# Reshaping a nanobody against a DUF3568 family protein

The target is a bacterial DUF3568 family protein, and the binder is a nanobody. Residues are numbered sequentially along each chain.

Target sequence: MLDVACDFDCIRGMNFKYFVSCVLLSIMLAGTAGCYSTANGSKQAGVPWLKDSVEGRYERPMDQIYEAAIEVLRFNGTVVNENRINHSLTARVDTRTTWVRIEELSPTITRVLVQARTKWGRPDVDMASELEKQIALQLK

Starting nanobody: QVQLQESGGGLVQAGGSLRLSCAASGSTVSNKPTTWYRQAPGKQREWVATMFRTGYTHYASSVEGRFTLSRDNAKNTVYLQMNSLKPEDTAVYYCNLYDNGEAYWGQGTQVTVSS

Here is the predicted structure of the unmutated complex.
């Protein structure tokens, strides 16, 4: 069952007949909307099946990639959350919310996941791709 | 088929100005980031400037204050106005965008700044 705690504000004022029809249509559409997971592990309202992220893999230490990522996010927007324990970042870039997560895949390979969504929860894979490319170029 | 065409490069004396153009077809510059890169001989390609969908721009520190991005949505074209040019700005300039997660690059336009 999807977590309906994401949004619950708007059904007041409907007649019962229309409420029942609206609920049934909502149930039939539930597989098309819901929540998506962010790279920092939280859940947000939006369309979960659409691609919103890009992955890069680098033979670089996690700390070096973290510094490159935060610098790129600061140049492009405002960093709103930094979590050095799980190596994740959240930023606002050009009316998008963006997330970066950095994970060690092996002793020599580090994974960077870049994710972007509009304020309405729609993916922006082109924003994510541009930011990931800028991180790669910052690593030289 | 997404295509990008750069133009406007050339030879100019130090302190001069050039305006580069990046005309796009098959993709829309106004709804995604559009970025300029440059590559000097024997050097790695470096980021120069990015314009985002809302018109927000940011620049590499080496060019900030001298270069200005602008956009003409009716022509689907992004411009890079380069003022106070220095010999170290000599490079091939490329524009780039992503469309549906795939990268597209122009052919590049040569900028040469003589001292």
């Amino acid at each position: 069952m999807l977590d309906v705690a994401c949004d619950f504000d708007c059904i007041r004022g409907m007649n019962f007949k229309y409420f029942v029809s609206c609920v049934l249509l909502s149930i039939m559409l539930a597989g098309t909307a819901g929540c998506y997971s962010t790279a920092n592990g939280s859940k947000q309202a939006g369309v979960p099946w659409l691609k919103d992220s890009v992955e890069g893999r680098y033979e670089r230490p996690m700390d070096q990639i973290y510094e490159a990522a935060i610098e790129v996010l600061r140049f492009n927007g405002t960093v709103v959350n930094e979590n050095r324990i799980n190596h994740s970042l959240t930023a606002r870039v050009d009316t998008r919310t963006t997330w970066v997560r950095i994970e060690e895949l092996s002793p020599t390979i580090t994974r960077v996941l870049v994710q972007a969504r509009t304020k309405w929860g729609r993916p922006d894979v082109d924003m994510a791709s541009e930011l990931e490319k800028q991180i790669a170029l910052q690593l030289k | 088929q997404v295509q990008l065409q750069e133009s406007g490069g050339g030879l100019v004396q130090a302190g001069g100005s050039l305006r580069l153009s990046c005309a796009a077809s098959g993709s829309t510059v106004s709804n995604k980031p559009t970025t300029w890169y440059r590559q000097a001989p024997g050097k790695q390609r470096e980021w120069v400037a990015t314009m985002f969908r809302t018109g927000y721009t940011h620049y590499a520190s080496s060019v900030e204050g001298r270069f200005t991005l602008s956009r003409d949505n009716a022509k689907n074209t992004v411009y890079l106005q380069m003022n106070s040019l220095k010999p170290e700005d000599t490079a091939v300039y490329y524009c780039n965008l992503y469309d549906n997660g795939e990268a597209y690059w122009g052919q590049g336009t040569q900028v040469t700044v003589s001292s």

Both the interfaces and the verdicts below are computed: models built each complex and scored its binding, and nothing here was measured.

## Round 1: F52K, Y98N and D99Y

In the starting design, the binder's Phe52 (CDR2) lies against the target's Asn76, Val93, Asp94 and Met127. Tyr98 (CDR3) covers Asp126, Ser129, Glu130 and Lys133, while Asp99 sits near Asp126, a like charge. Is there any predicted binding benefit from replacing all three?

None. The trio is a large predicted liability, and the starting design remains the running best. The model finds no reliable placement for the new side chains, so their contacts can't be read. Losing two aromatic rings from the interface is a plausible factor, but the three replacements can't be separated.

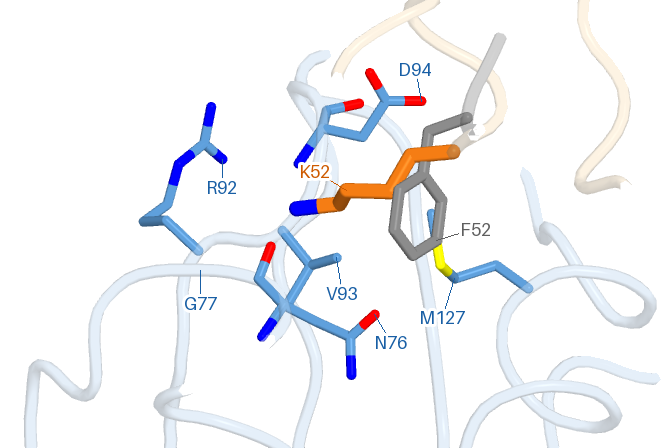
F52K near the target's Asn76, Val93, Asp94 and Met127, with the old side chain in gray, the new one in orange and target residues in blue, laid onto the earlier design's pose. These views use one predicted model apiece and draw its polar contacts as dashes; the text follows the consensus of the predictions, so the two can differ.

## Round 2: T54S, Y56S and Y98L

Thr54 (CDR2) hydrogen-bonds to the target's Asp94 through both backbone and side chain, and also packs against it. Tyr56, nearby, makes only marginal contact with Phe75, Asn76 and Asp94. Tyr98 has the broad helix contact described above. Does this set favour binding or disfavour it?

Neither, by the prediction: it scores about level, and the running best stays put. Ser54 keeps its hydrogen bonds, Ser56 gains one to Asp94, and Leu98 still packs on Asp126, Ser129 and Glu130 but no longer on Lys133. Elsewhere, binder Lys32 loses its salt bridge with Asp126. Gains and losses may roughly cancel.

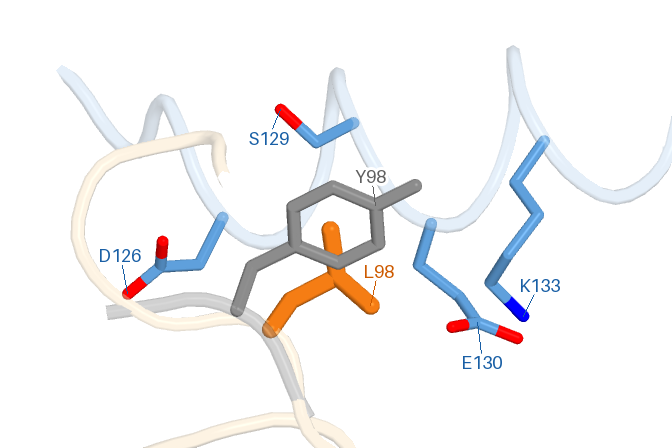
Y98L beside the target's Asp126, Ser129, Glu130 and Lys133.

## Round 3: F52L, N96R and D99R

Phe52 returns to the question, this time exchanged for another nonpolar residue. Asn96 (CDR3) hydrogen-bonds to the target's Lys133, and Asp99 still faces Asp126. With these three replacements, would the binder be expected to hold the target more firmly?

No, far less firmly, by the prediction, and the set is dropped. No dependable pose emerges. Leucine is greasy like phenylalanine but has no aromatic ring, which may matter at position 52. Arg96 would also bring positive charge towards Lys133. The round can't say which replacement does the damage.

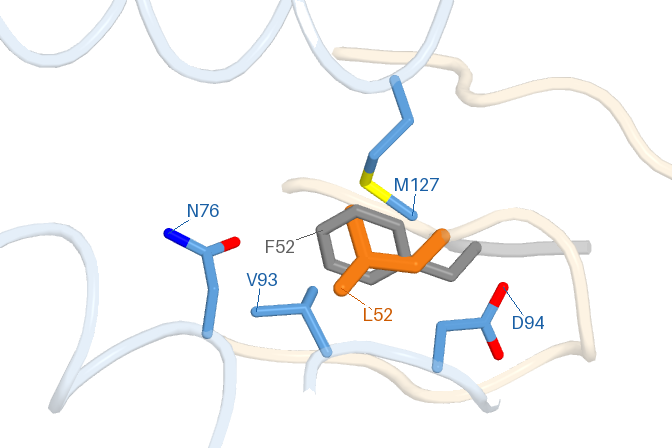
F52L near the target's Asn76, Val93, Asp94 and Met127, laid onto the earlier design's pose.

## Round 4: Y56S and A103R

Tyr56 has its marginal contacts with Phe75, Asn76 and Asp94, and Ala103 (CDR3) has no lasting contact with the target at all. Is this pair favourable or unfavourable for binding?

Unfavourable, and strongly so in the prediction; the running best is unchanged. The new interface is too uncertain to interpret. Y56S was tolerated in round 2's company, so suspicion leans towards A103R, which puts a long, charged side chain where a small one stood. That remains an inference.

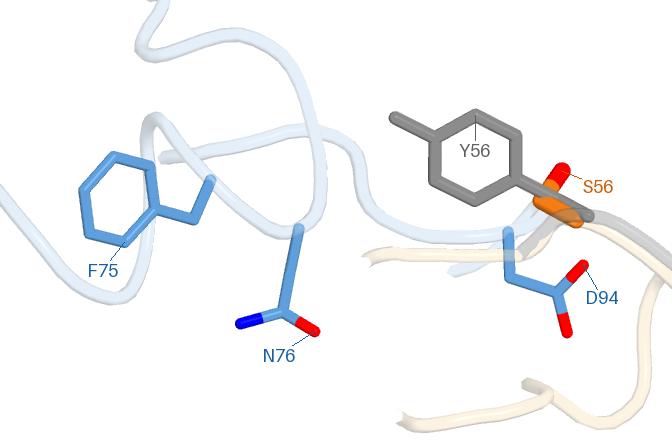
Y56S near the target's Phe75, Asn76 and Asp94, laid onto the earlier design's pose.

## Round 5: T34I, R53K and H58R

Thr34 (CDR1) has no steady contact with the target. Arg53 (CDR2) hydrogen-bonds to Asp94 through its backbone and also to Thr95, but lies close to the like-charged Arg96. His58 packs on Phe75 and Asn76 and hydrogen-bonds to Asn76. Do these replacements bring any predicted benefit?

Yes, a plain predicted benefit, and all three are carried forward in a new running best. Arg58's side chain hydrogen-bonds to the backbone of Arg74 and Phe75 while still packing on Phe75 and Asn76. Lys53 loses both hydrogen bonds and stays near Arg96; Ile34 still touches nothing steadily. The new contacts at 58 are the likeliest source of the gain, though no variant isolates them.

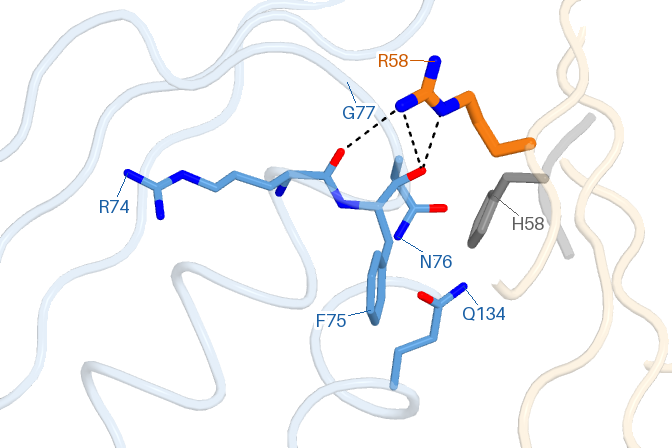
H58R near the target's Arg74, Phe75, Asn76, Gly77 and Gln134.

## Round 6: P33L, R58M and G101H

In the new running best, Pro33 (CDR1) packs on the target's Asp126 and Glu130, Arg58 holds the contacts just gained, and Gly101 (CDR3) lies at the edge of Asp126 and Ser129. Does changing all three favour binding or disfavour it?

It disfavours it, by a wide predicted margin, so none is kept. The model settles on no clear arrangement. Methionine cannot supply the side-chain hydrogen bonds that Arg58 makes, a reasonable partial explanation, but the other two replacements may contribute just as much.

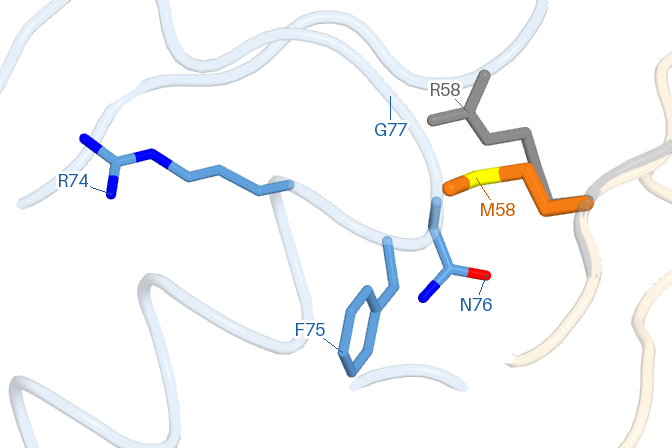
R58M near the target's Arg74, Phe75, Asn76 and Gly77, laid onto the earlier design's pose.

## Round 7: Y56S and R58Y

Tyr56 now hydrogen-bonds to the backbone of the target's Asn76 and packs on Asp94, next to Arg58 with its hold on Arg74, Phe75 and Asn76. If both were replaced, would the binder be predicted to grip the target more firmly?

No, much less firmly, and the running best stands. There is no trustworthy pose to inspect. Tyrosine has fewer hydrogen-bonding groups than arginine and no positive charge, so it may be a poor substitute at 58. Y56S changes at the same time, however, and shares the uncertainty.

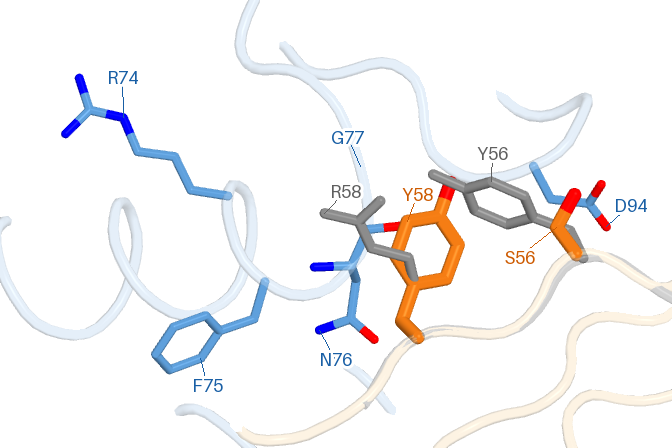
R58Y and Y56S near the target's Arg74, Phe75, Asn76, Gly77 and Asp94, laid onto the earlier design's pose.

## Round 8: T35Y and Y98H

Thr35 (CDR1) hydrogen-bonds to the target's Glu130. Tyr98 hydrogen-bonds to the backbone of Ser129 and packs on Ser129, Glu130 and Lys133. Is replacing both favourable or unfavourable for binding?

Unfavourable, with a large predicted loss, and neither is adopted. This time the binder is modelled in a different place: Tyr35 packs on the target's Gln64, while His98 hydrogen-bonds to and packs on Arg60. The original helix contacts at these two positions are gone, perhaps because a larger residue at 35 and a smaller ring at 98 no longer suit that surface.

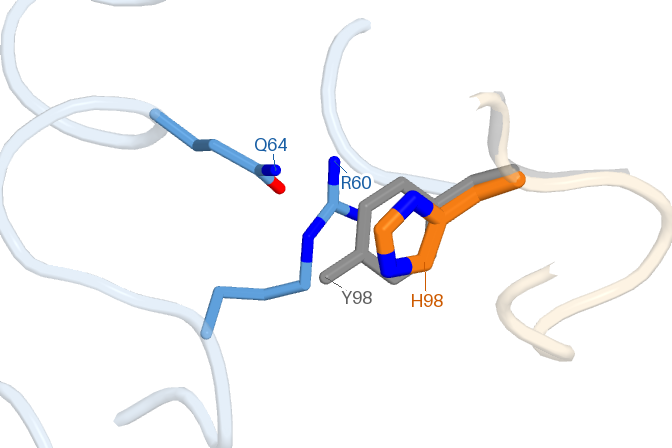
Y98H near the target's Arg60 and Gln64, with the old binder laid onto the new pose.

## Round 9: K32T and Y56W

Lys32 (CDR1) only grazes the target's Asp126 in the running best, while Tyr56 has its hydrogen bond to the backbone of Asn76 and its packing on Asp94. Would there be any binding benefit from this pair?

No predicted benefit and no harm; the running best is retained. Thr32 grazes Asp126 just as lysine did. Trp56 still packs on Asp94 but gives up the hydrogen bond to Asn76, while the unchanged Tyr98 gains hydrogen bonds to Glu130 and Lys133. That trade may explain the level result.

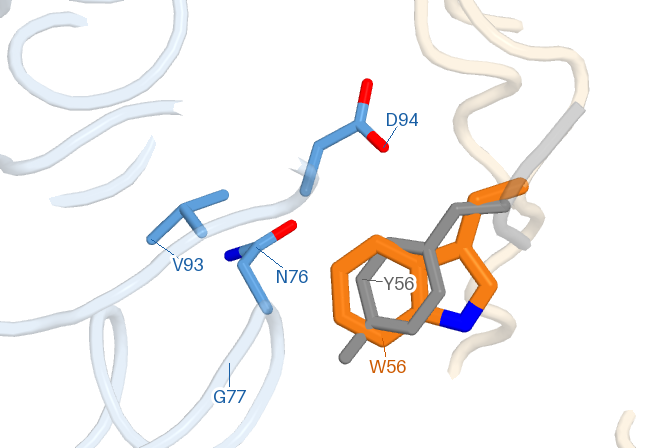
Y56W near the target's Asn76, Gly77, Val93 and Asp94.

## Round 10: F52L, Y56F and Y98H

Phe52 packs on the target's Asn76, Val93 and Met127 here; Tyr56 and Tyr98 keep the hydrogen bonds and packing already described. Does this triple replacement favour binding or disfavour it?

It disfavours it heavily, according to the prediction, and is not carried on. The modelled contacts are too unsure to use. Phe56 lacks the hydroxyl of tyrosine, and Leu52 lacks phenylalanine's ring, so both polar and aromatic contacts are at risk. The share owed to each is unknown.

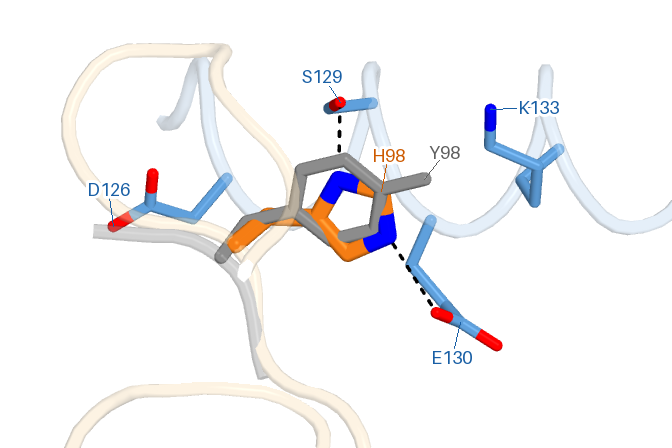
Y98H near the target's Asp126, Ser129, Glu130 and Lys133.

## Round 11: N96F and D99Q

Both residues belong to CDR3 and make slight contact in the running best: Asn96 with the target's Glu130, Asp99 with Asp126. With phenylalanine and glutamine in their places, would the binder be expected to hold on more firmly?

No, far less firmly in the prediction, so both original residues stay. The model commits to no pose. D99Q removes a like charge near Asp126, which might have been expected to help, and the earlier contacts don't explain so large a loss.

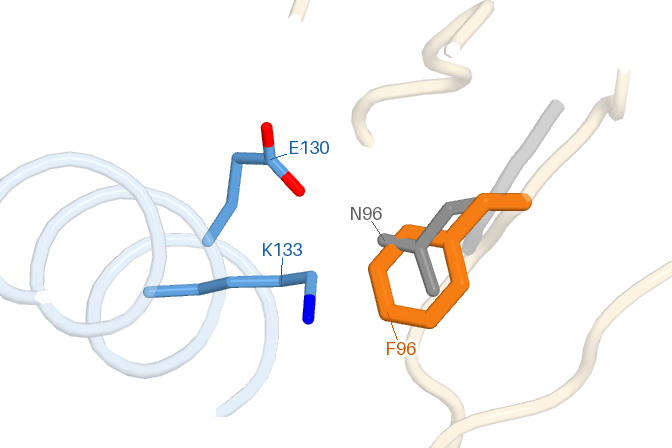
N96F near the target's Glu130 and Lys133.

## Round 12: F52L, T54S and Y98L

Phe52 has its packing on Asn76, Val93 and Met127, Thr54 hydrogen-bonds to and packs on Asp94, and Tyr98 spans Ser129, Glu130 and Lys133. Is this combination favourable or unfavourable?

Unfavourable, by a large predicted margin, and the running best holds. Again no firm interface can be read. T54S and Y98L were both tolerated in round 2, alongside Y56S and in an earlier background, which makes the loss of the aromatic ring at 52 the leading suspect without proving it.

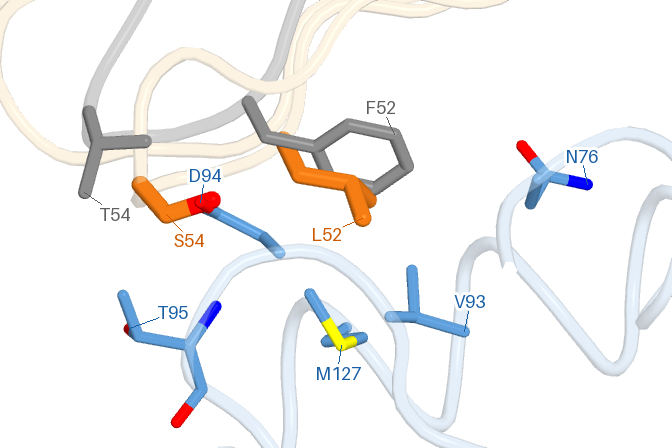
F52L and T54S near the target's Asn76, Val93, Asp94, Thr95 and Met127, laid onto the earlier design's pose.

## Round 13: P33Y, K53R and T54N

Pro33 packs on the target's Asp126 and Glu130, Lys53 sits by the like-charged Arg96, and Thr54 hydrogen-bonds to and packs on Asp94. Any predicted binding benefit from replacing them?

None; it is a severe predicted liability, and the set is left behind. No pose is well enough defined to interpret. Arg53 is the starting residue and keeps the same charge as lysine, so it seems less likely to be the sole cause. The bulkier Tyr33 and the altered Asn54 remain possible culprits.

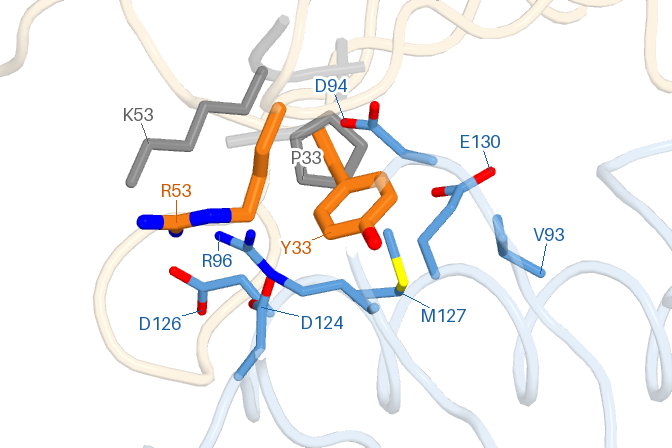
P33Y and K53R near the target's Val93, Asp94, Arg96, Asp124, Asp126, Met127 and Glu130, laid onto the earlier design's pose.

## Round 14: F52L and Y56R

Phe52 keeps its place against Asn76, Val93 and Met127, with Tyr56 beside it on Asn76 and Asp94. Does replacing this neighbouring pair favour binding or disfavour it?

It disfavours binding strongly, as predicted, and the running best is unchanged. Arg56 might have paired with the acidic Asp94, but the model gives no secure view of whether it does. Both replacements remove an aromatic ring, a plausible common weakness.

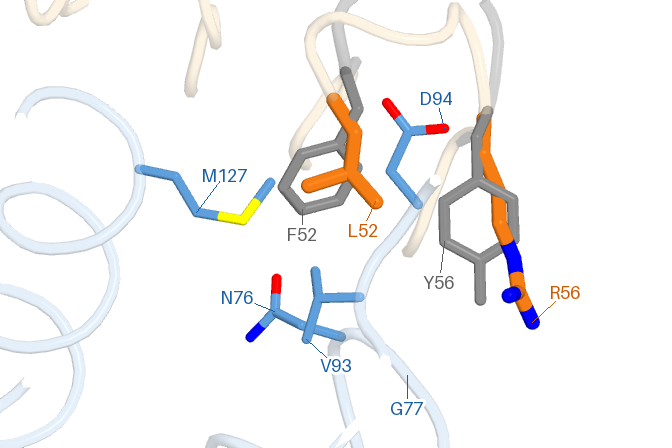
F52L and Y56R near the target's Asn76, Gly77, Val93, Asp94 and Met127, laid onto the earlier design's pose.

## Round 15: K53D and Y56S

Lys53 still lies near Arg96, positive against positive. Tyr56 hydrogen-bonds to the backbone of Asn76 and packs on Asp94. With an acid at 53 and a small polar residue at 56, would the binder be predicted to hold more firmly?

Yes, plainly more firmly, and both replacements enter a new running best. Asp53 forms a salt bridge with the target's Arg96, though it also sits near the like-charged Asp94. Ser56 exchanges tyrosine's contacts for a hydrogen bond to Asp94. Turning a repulsion into an attraction at 53 is the likeliest reason, but the pair was tested only together.

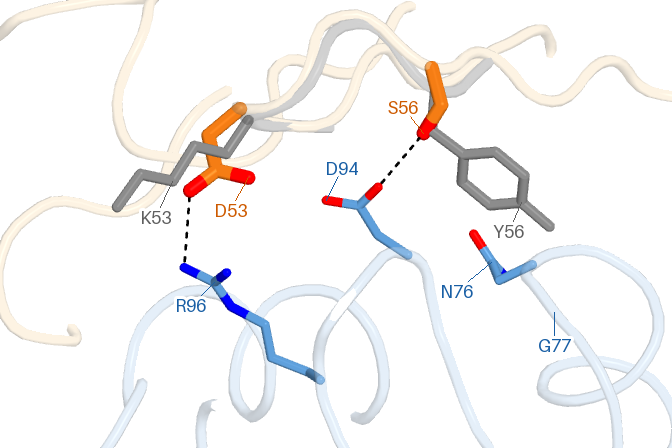
K53D and Y56S near the target's Asn76, Gly77, Asp94 and Arg96.

## Round 16: K32V, S56K and G101H

Lys32 only grazes the target's Asp126, Ser56 has its new hydrogen bond to Asp94, and Gly101 hydrogen-bonds to Asp126 through its backbone. Is replacing all three favourable or unfavourable for binding?

Unfavourable, with a large predicted loss, so the running best survives. The new contacts can't be resolved. Histidine adds bulk where glycine has no side chain, which could disturb the loop near Asp126, but the other replacements can't be cleared.

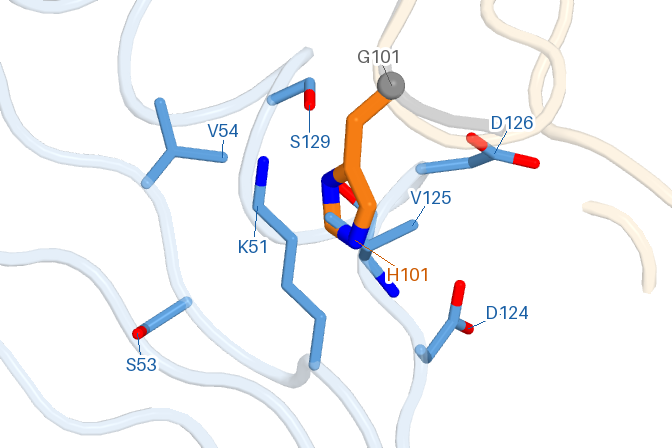
G101H near the target's Lys51, Ser53, Val54, Asp124, Val125, Asp126 and Ser129, laid onto the earlier design's pose.

## The overall best

The best design is the one from round 15. It differs from the start by T34I, R53D, Y56S and H58R, and is predicted to bind far better than the start, with moderate confidence in its modelled interface.

Final nanobody: QVQLQESGGGLVQAGGSLRLSCAASGSTVSNKPITWYRQAPGKQREWVATMFDTGSTRYASSVEGRFTLSRDNAKNTVYLQMNSLKPEDTAVYYCNLYDNGEAYWGQGTQVTVSS

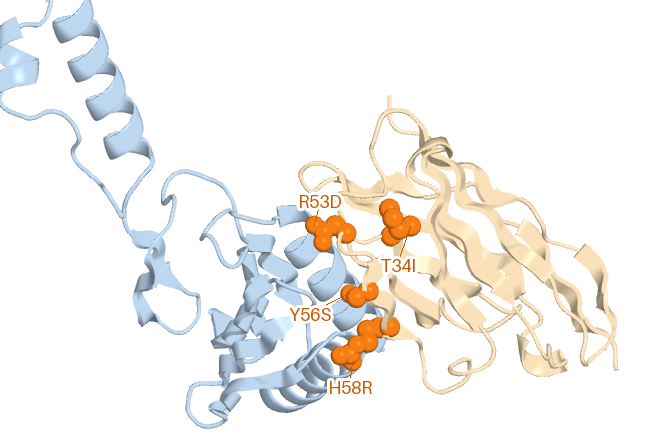
The whole final complex, with the target in pale blue, the binder in pale orange and the side chains that differ from the start as orange spheres.

## What this target wants from a binder

The predictions favor a CDR2 matched to the mixed charges around the target's Asp94 and Arg96. Position 53 suits an acid that can pair with Arg96; the positive residues tried there sat beside a like charge. Position 54 wants a small hydroxyl residue to hydrogen-bond with Asp94: threonine serves, and serine was tolerated once. Position 56 is more flexible. Serine works in the best design, and tryptophan scored level with tyrosine.

Position 52 appears to need phenylalanine, packed among Asn76, Val93, Asp94 and Met127. Every set that replaced it, with leucine or lysine, fared far worse, though always with other changes present. At 58, arginine is the favored choice for reaching the backbone around Phe75; methionine and tyrosine appeared only in failing sets.

On the target's helix, Pro33 and Thr35 meet Glu130, and Tyr98 gives broad packing from Asp126 to Lys133. Leucine at 98 was tolerated once, whereas asparagine and histidine appeared only in sets that lost heavily. Gly101 is best left small, since its backbone hydrogen-bonds to Asp126 and both sets with histidine there failed.

Be wary, too, of replacing Asn96, Asp99 or Ala103. Their contacts are slight or absent in the running best, yet every set that changed them was predicted to be far worse. Because those changes never came alone, this is a reason for caution and not a rule.